# Fitting antibody loops to a DUF551 domain

A surface that mixes charged and greasy side chains poses a chemical problem: a binder must cover the nonpolar parts while compensating the polar groups it strips of water. The DUF551 domain-containing protein from Pontibacter offered such a site, with leucine and tryptophan lying among arginines and acidic residues. None of these binders was made or assayed, so all structures and binding effects are predictions.

Target: MNKEWIPSSEQLPELRQNILATIDEHGHPTVVACWYVGDNRIKMDSSPNAKTYDFSIVKAWIPFPKPYMELEPK

Starting antibody Fv: VH: QVQLQESGPGLVKPSQTLSLSCTVSGGSITTSGYYWSWIRQYPGKGLEWIGYISYDGRTRYNPSLKSRITISQHTSENQFSLKLNSVTVADTAVYYCARLNNKEDDPFGFDIWGQGTMVTVSS VL: QSVLTQPPSASGSPGQSVTISCTGTSSDIGYTDYVSWYQHHPGKAPKLIISEVSNRPSGVPDRFSGSKSGNTASLTVSGLQAEDEAEYYCSSLTVTNVFVFGGGTKLTVL

Folding the sequences together gives this model.
Amino acid sequence: MNKEWIPSSEQLPELRQNILATIDEHGHPTVVACWYVGDNRIKMDSSPNAKTYDFSIVKAWIPFPKPYMELEPK
Amino acid sequence: QVQLQESGPGLVKPSQTLSLSCTVSGGSITTSGYYWSWIRQYPGKGLEWIGYISYDGRTRYNPSLKSRITISQHTSENQFSLKLNSVTVADTAVYYCARLNNKEDDPFGFDIWGQGTMVTVSS
Amino acid sequence: QSVLTQPPSASGSPGQSVTISCTGTSSDIGYTDYVSWYQHHPGKAPKLIISEVSNRPSGVPDRFSGSKSGNTASLTVSGLQAEDEAEYYCSSLTVTNVFVFGGGTKLTVL
Repeated sequence: MNKEWIPSSEQLPELRQNILATIDEHGHPTVVACWYVGDNRIKMDSSPNAKTYDFSIVKAWIPFPKPYMELEPK
Repeated sequence: QVQLQESGPGLVKPSQTLSLSCTVSGGSITTSGYYWSWIRQYPGKGLEWIGYISYDGRTRYNPSLKSRITISQHTSENQFSLKLNSVTVADTAVYYCARLNNKEDDPFGFDIWGQGTMVTVSS
Repeated sequence: QSVLTQPPSASGSPGQSVTISCTGTSSDIGYTDYVSWYQHHPGKAPKLIISEVSNRPSGVPDRFSGSKSGNTASLTVSGLQAEDEAEYYCSSLTVTNVFVFGGGTKLTVL
């Protein structure tokens, strides 16, 4: 995958944006899918009751890829 | 409580710039968690999101209009504004300002709207 | 033209239930739970009545409820009252973080 990771120190995600985030788990980088819910907060799913985490745990992120979309047939 | 009021000209000529202002009372436009938005309604039709400016001045615009939109924050007057360049008859609509509420534990959505102001683009 | 499809009109008698549909795609309604419903009485400001598919803001009567299945969201108004006569609009975020709206449904209470 040739997508460039965006360091969290350089840019925040858009409000309510779905992202792939690199977090540091005891010195081991792990990639998770999450939602940037603004105000330096993330949630692991979009539900209102999902637990909120501080965005500071995210070292870098990329936009979650768009779903596969069928091209218009000929 | 918090109230929004649109102001600006009701008639604009084609190719000119539409300029609108939204005055916010009963609360500050810099309060964390609020995104100050413009939404328009075509005559007899649905709604279209134009864009917003966040409490801290960051903007996001609808891609369908992005090259023509400027949304600005005027914190000393507790106002935010819309400029839409190069208007045509297709831009005739009722224009609303609205608060997008992103406060933690609050319902996410446009929870406070102005009354709307009609803008007609005509020669 | 609206991105989300709603029936242009709906009607019911006082005390009955009416369901208004809002159909999108896997790039909006099917993608996210950031789906909202707005009530608009002529001459008044629109009002948020449902947030995040099914969440009712404080002050909205419990006879308003929301749900979704696949690419279709639904607003149900039970126990219809005369003041429920209004236009109703659905909204969703898209995969590109754009807010999109339905064309509106005029609800008539008979």

Numbering runs sequentially along each chain. Binder residues are labelled heavy or light, and each variant was built on, and compared with, the current lead, the best design up to that point.

## The light-chain rim

Light S26A with light S27T left predicted affinity about the same. The serines had only grazed target P67 and M69, and neither replacement made a lasting contact.

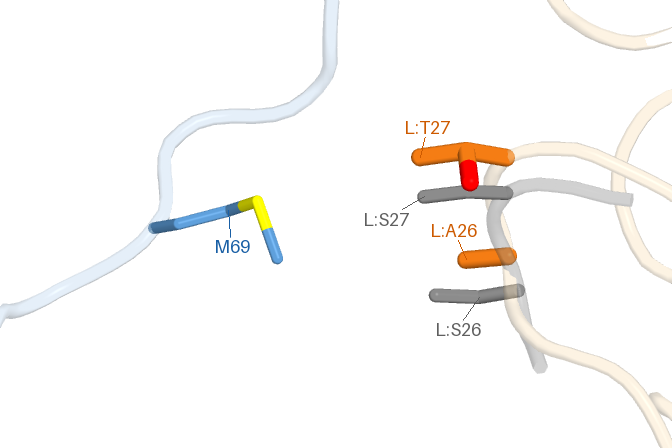
Light S26A and S27T near target M69, with old side chains gray, new ones orange and target residues blue. Each close-up shows one of several predicted models, with close polar atoms joined by dashes; the description keeps to bonds found in a majority of the models.

Light E52D was also predicted to be neutral. The shorter acid still rested against target P48, and the starting design remained the current lead.

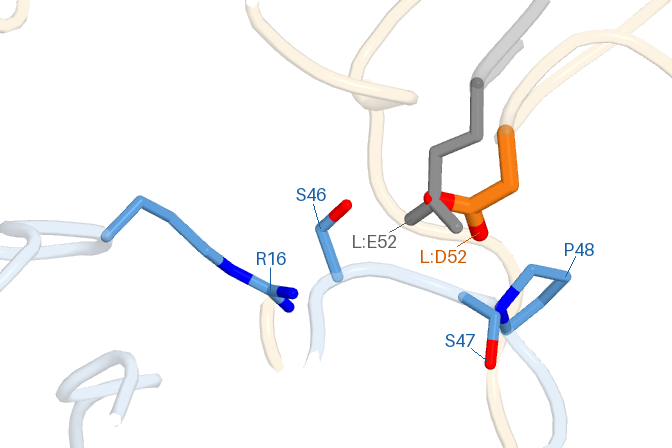
Light E52D beside target R16, S46, S47 and P48.

## Around target E14, L15 and R16

Heavy R60L was predicted to bind worse. Arginine had formed a salt bridge with target E14, which leucine cannot do. That loss was a plausible cause, though the variant could not be placed reliably.

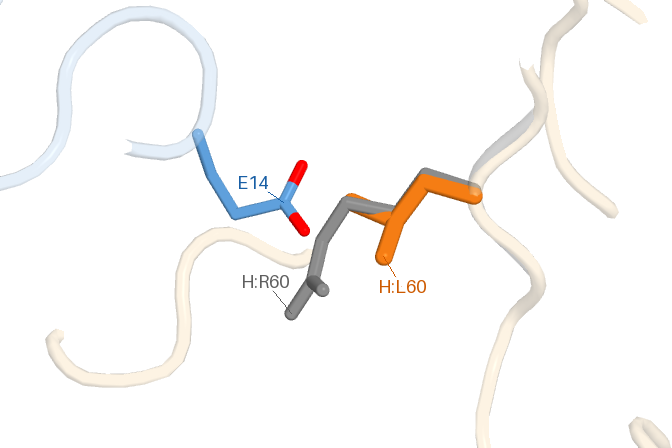
Heavy R60L near target E14, overlaid on the earlier pose.

Heavy Y35P sharply decreased predicted affinity. Tyrosine had covered target L15, whereas proline has little reach and constrains the backbone. No dependable pose emerged to distinguish these effects.

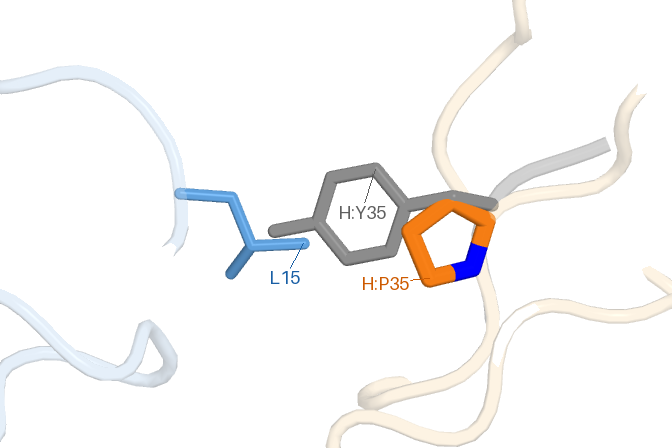
Heavy Y35P beside target L15.

Heavy Y35F with light Y34R gave a far poorer predicted binder, and its pose was uncertain. Phenylalanine could in principle still cover target L15. Light Y34, however, had hydrogen-bonded to target R16 and lain against R16, W35 and S46, so arginine there might have met repulsion from R16. Neither change was tested alone.

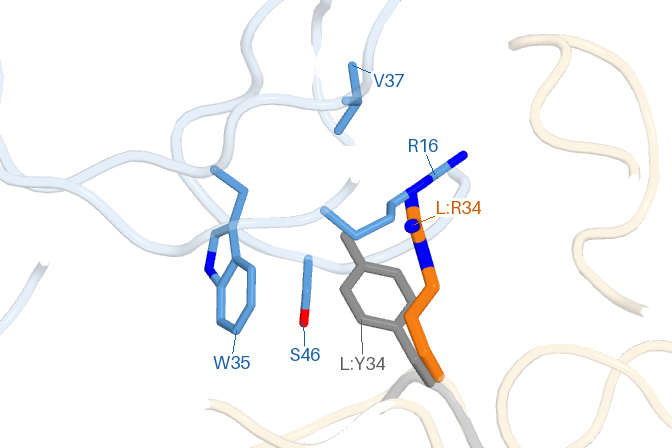
Light Y34R among target R16, W35, V37 and S46, overlaid on the earlier pose.

Light Y34W was predicted to bind better and became the current lead. Tryptophan gave up the tyrosine's hydrogen bond but stayed against target R16, W35 and S46 and also reached V37. Its broader ring probably covered this patch more fully, and aromatic faces suit arginine's flat, charged end.

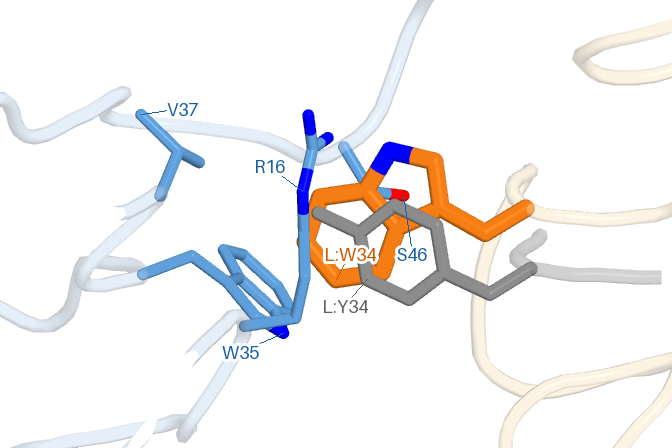
Light Y34W among target R16, W35, V37 and S46.

Light W34Q decreased predicted affinity. Glutamine only brushed target R16, while heavy N102 and E104 lost contacts with target R41, and light T32 left target W35. New contacts with target P67 and E14 apparently did not compensate for the missing ring, so tryptophan stayed.

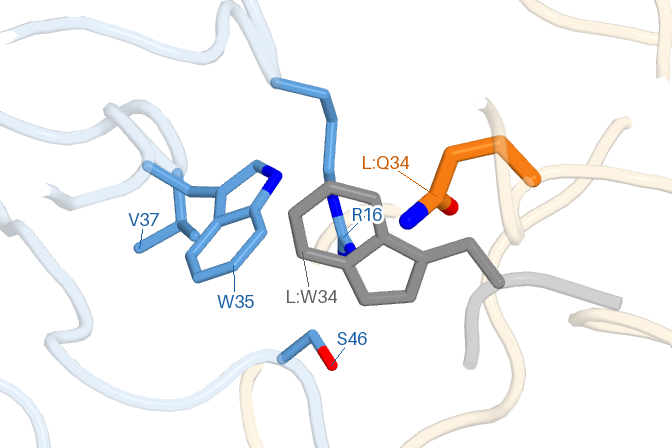
Light W34Q among target R16, W35, V37 and S46.

## The heavy CDR3 and neighbouring loops

Heavy K103A with light T32M greatly increased predicted affinity, and both were carried forward. Alanine, like lysine, scarcely met target R41, but it removed a positive charge near that arginine. Methionine kept threonine's contact with target W35, offering a longer, more pliable nonpolar chain. Elsewhere, heavy F108 reached target L15, light Y31 met target P67, and light D33 hydrogen-bonded to target S46. Either change could have driven the gain.

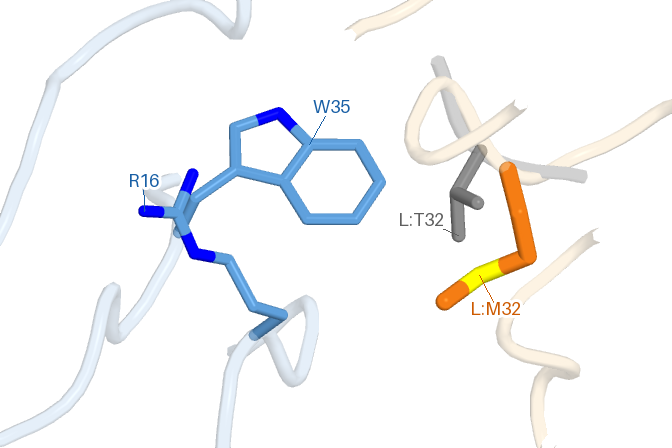
Light T32M near target R16 and W35, with the old binder overlaid on the new pose.

Heavy N102Y with heavy F108V was predicted to bind far worse, with no trustworthy pose. In the current lead, the asparagine hydrogen-bonded to target R16, D39 and the V37 backbone, and through its own backbone to R41. The phenylalanine covered target L15 and R16. A bulky ring may have disrupted that polar network, while valine offered less cover.

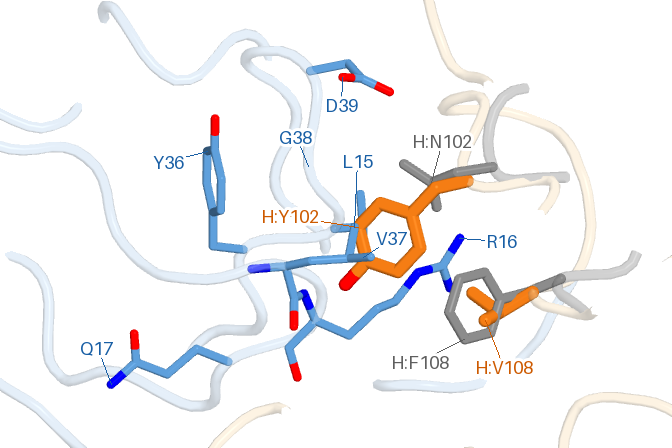
Heavy N102Y and F108V near target L15, R16, V37 and D39, overlaid on the earlier pose.

For heavy N102H with light N97Y, the predicted effect was strongly negative. Light N97 had touched target E14 and hydrogen-bonded to the L15 backbone. The antibody now docked differently: histidine met target K66 and M69 and bonded to the P67 backbone, while tyrosine lay against target Y68 and E70. The larger side chains may not have fitted the original site.

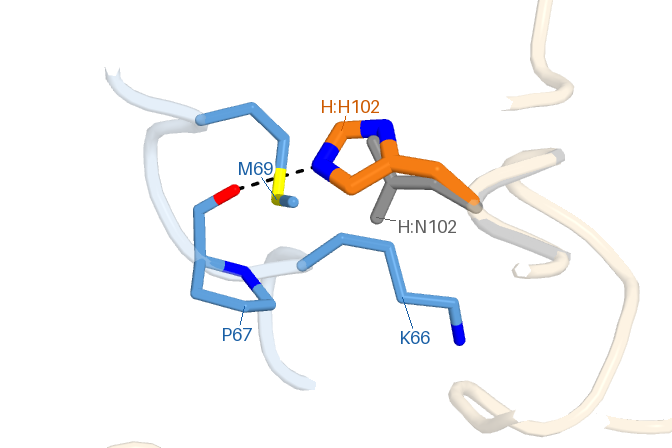
Heavy N102H near target K66, P67 and M69, with the old binder overlaid on the new pose.

Heavy Y52G with light N97H was a much poorer predicted binder. Glycine removed a ring that had rested on target L15, and histidine replaced the asparagine bonded to that residue's backbone. Both could have loosened the grip on L15, but the pose was too uncertain to tell.

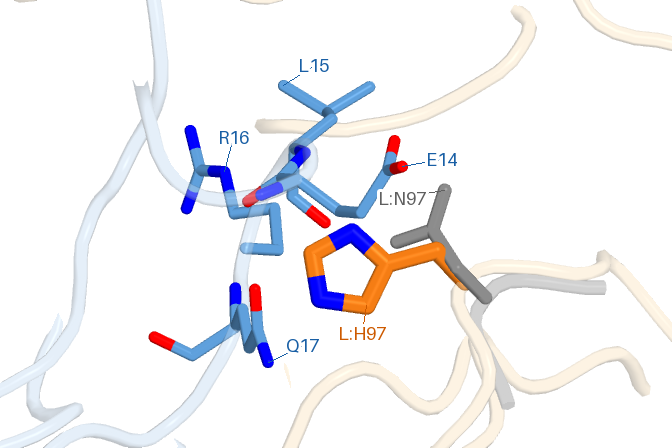
Light N97H near target E14, L15, R16 and Q17, overlaid on the earlier pose.

## The two flanks, target E14 and P67

Heavy R60E with light Y31V lowered predicted affinity. Arginine only skimmed target E14 in the current lead, but glutamate put a like charge beside it, suggesting repulsion. Valine lost tyrosine's contacts with target P67 and E70 and merely grazed W35. Light N97 also shifted its hydrogen bond from the target L15 backbone to E14.

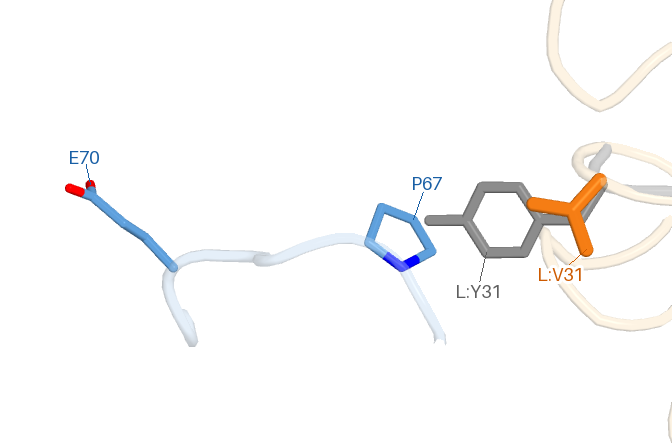
Light Y31V near target P67 and E70.

Light Y31A with light N97G made little difference to predicted binding and was not kept. Alanine left target P67 and E70, and glycine lost the contacts with target E14 and L15. Both original side chains thus seemed dispensable, which pointed toward heavy R60E as the preceding variant's liability without proving it.

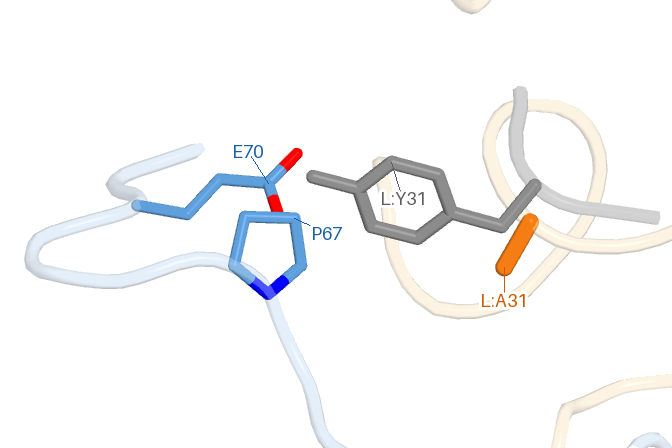
Light Y31A near target P67 and E70.

Heavy N102K with light Y31R was predicted to bind much worse. In an altered pose, lysine abandoned the asparagine's network for target K66 and M69, and arginine found no stable partner. Every replacement of heavy N102 had thus accompanied a large loss, though always alongside another change.

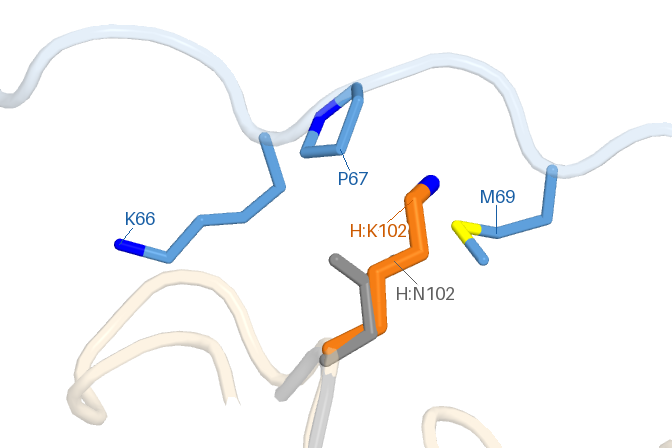
Heavy N102K near target K66, P67 and M69, with the old binder overlaid on the new pose.

## The walls around target L15 and R16

Heavy Y52V with light W34D caused a steep fall in predicted affinity and left the pose unresolved. The tyrosine had covered target L15; the tryptophan had spanned target R16, W35, V37 and S46 and, in this lead, bonded to the R16 backbone. Although aspartate could attract arginine, that presumably could not replace two aromatic surfaces.

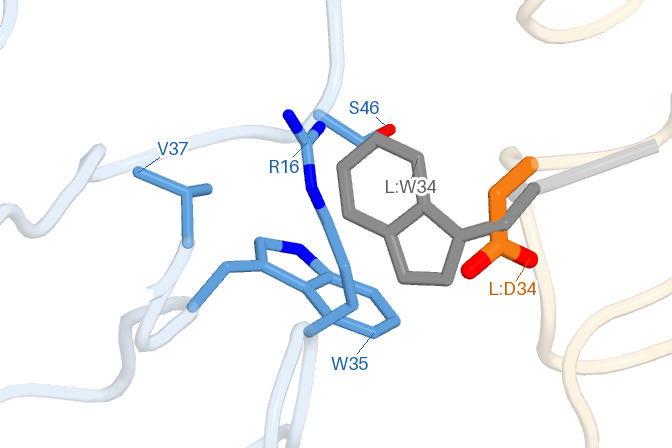
Light W34D among target R16, W35, V37 and S46, overlaid on the earlier pose.

Light L93I was a poorer predicted binder. Both isomers lay against target R16. Heavy Y35 lost its packing against target D39, but other contacts appeared, including a salt bridge from light E52 to target R16, so the contacts did not clearly explain the decline.

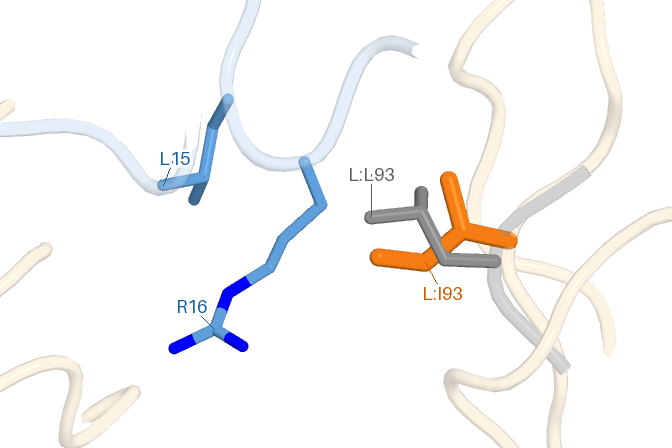
Light L93I beside target L15 and R16.

## Target D39 and the F64–K66 loop

Heavy Y35R with light V95Y increased predicted affinity, making this variant the current lead. Arginine preserved the contact with target L15 and replaced tyrosine's hydrogen bond to target D39 with a salt bridge. Where valine had made no lasting contact, light Y95 bonded to the target F64 backbone and lay along K66. Light Y31 also reached target K66, and light L93 reached target L15. Both changes plausibly helped, but their shares were unknown.

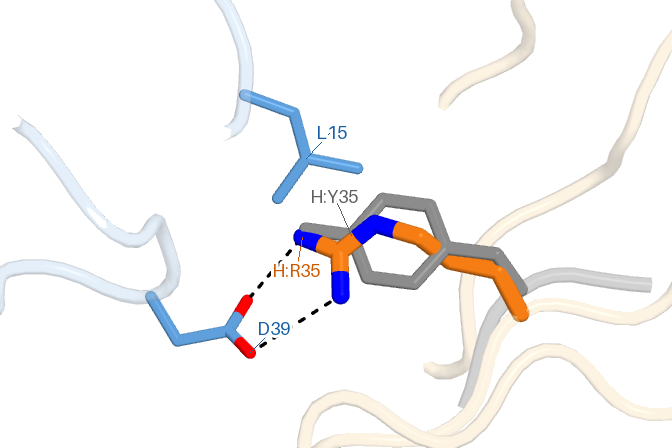
Heavy Y35R beside target L15 and D39.

Heavy R35I with light M32V was predicted to bind far worse. Isoleucine still touched target L15 but could not pair with D39, and heavy N102 lost its bond to that aspartate too. Valine remained against target W35, while light Y31 left target K66. Leaving D39 without these partners may have been costly, as may shortening the methionine.

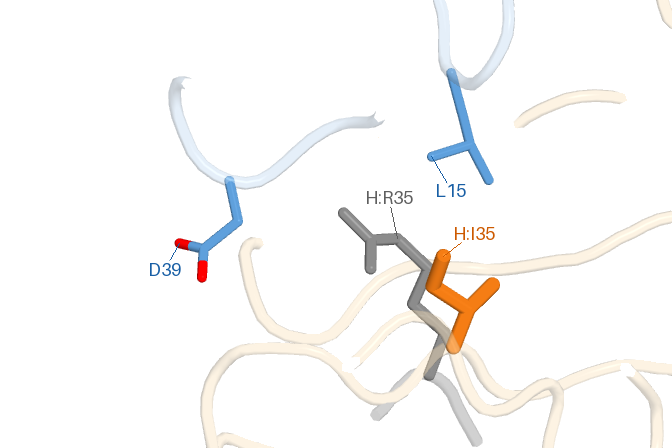
Heavy R35I beside target L15 and D39.

## The assembled interface

The best design combined heavy Y35R and K103A with light T32M, Y34W and V95Y. It was predicted to bind far better than the start, with a confidently modelled interface.

Final sequence: VH: QVQLQESGPGLVKPSQTLSLSCTVSGGSITTSGYRWSWIRQYPGKGLEWIGYISYDGRTRYNPSLKSRITISQHTSENQFSLKLNSVTVADTAVYYCARLNNAEDDPFGFDIWGQGTMVTVSS VL: QSVLTQPPSASGSPGQSVTISCTGTSSDIGYMDWVSWYQHHPGKAPKLIISEVSNRPSGVPDRFSGSKSGNTASLTVSGLQAEDEAEYYCSSLTYTNVFVFGGGTKLTVL

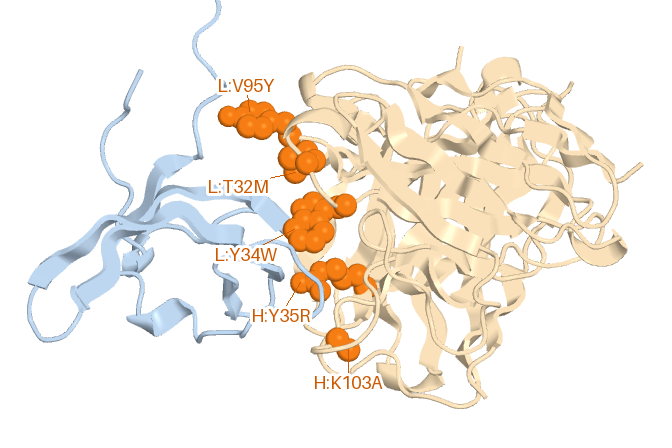
The final complex, with the target pale blue, the binder pale orange and changed side chains as orange spheres.

The predictions favor enclosing target L15 and R16 with large side chains, while supplying polar partners around them. The clearest preference was tryptophan at light 34, across target R16 and W35. Leucine was preferred to isoleucine at light 93, and arginine to leucine at heavy 60, facing target E14.

Evidence from paired changes favors aromatic rings at heavy 52 and 108 against target L15, a compact asparagine at heavy 102, and arginine at heavy 35 to span target L15 and D39. It also supports methionine at light 32, alanine at heavy 103, and tyrosine at light 95 reaching the target F64 backbone.

Light 26, 27, 31, 52 and 97 tolerated the small or conservative replacements tried. The predictions argue against proline at heavy 35, larger residues at heavy 102, nonaromatic residues at light 34, and an acid facing target E14.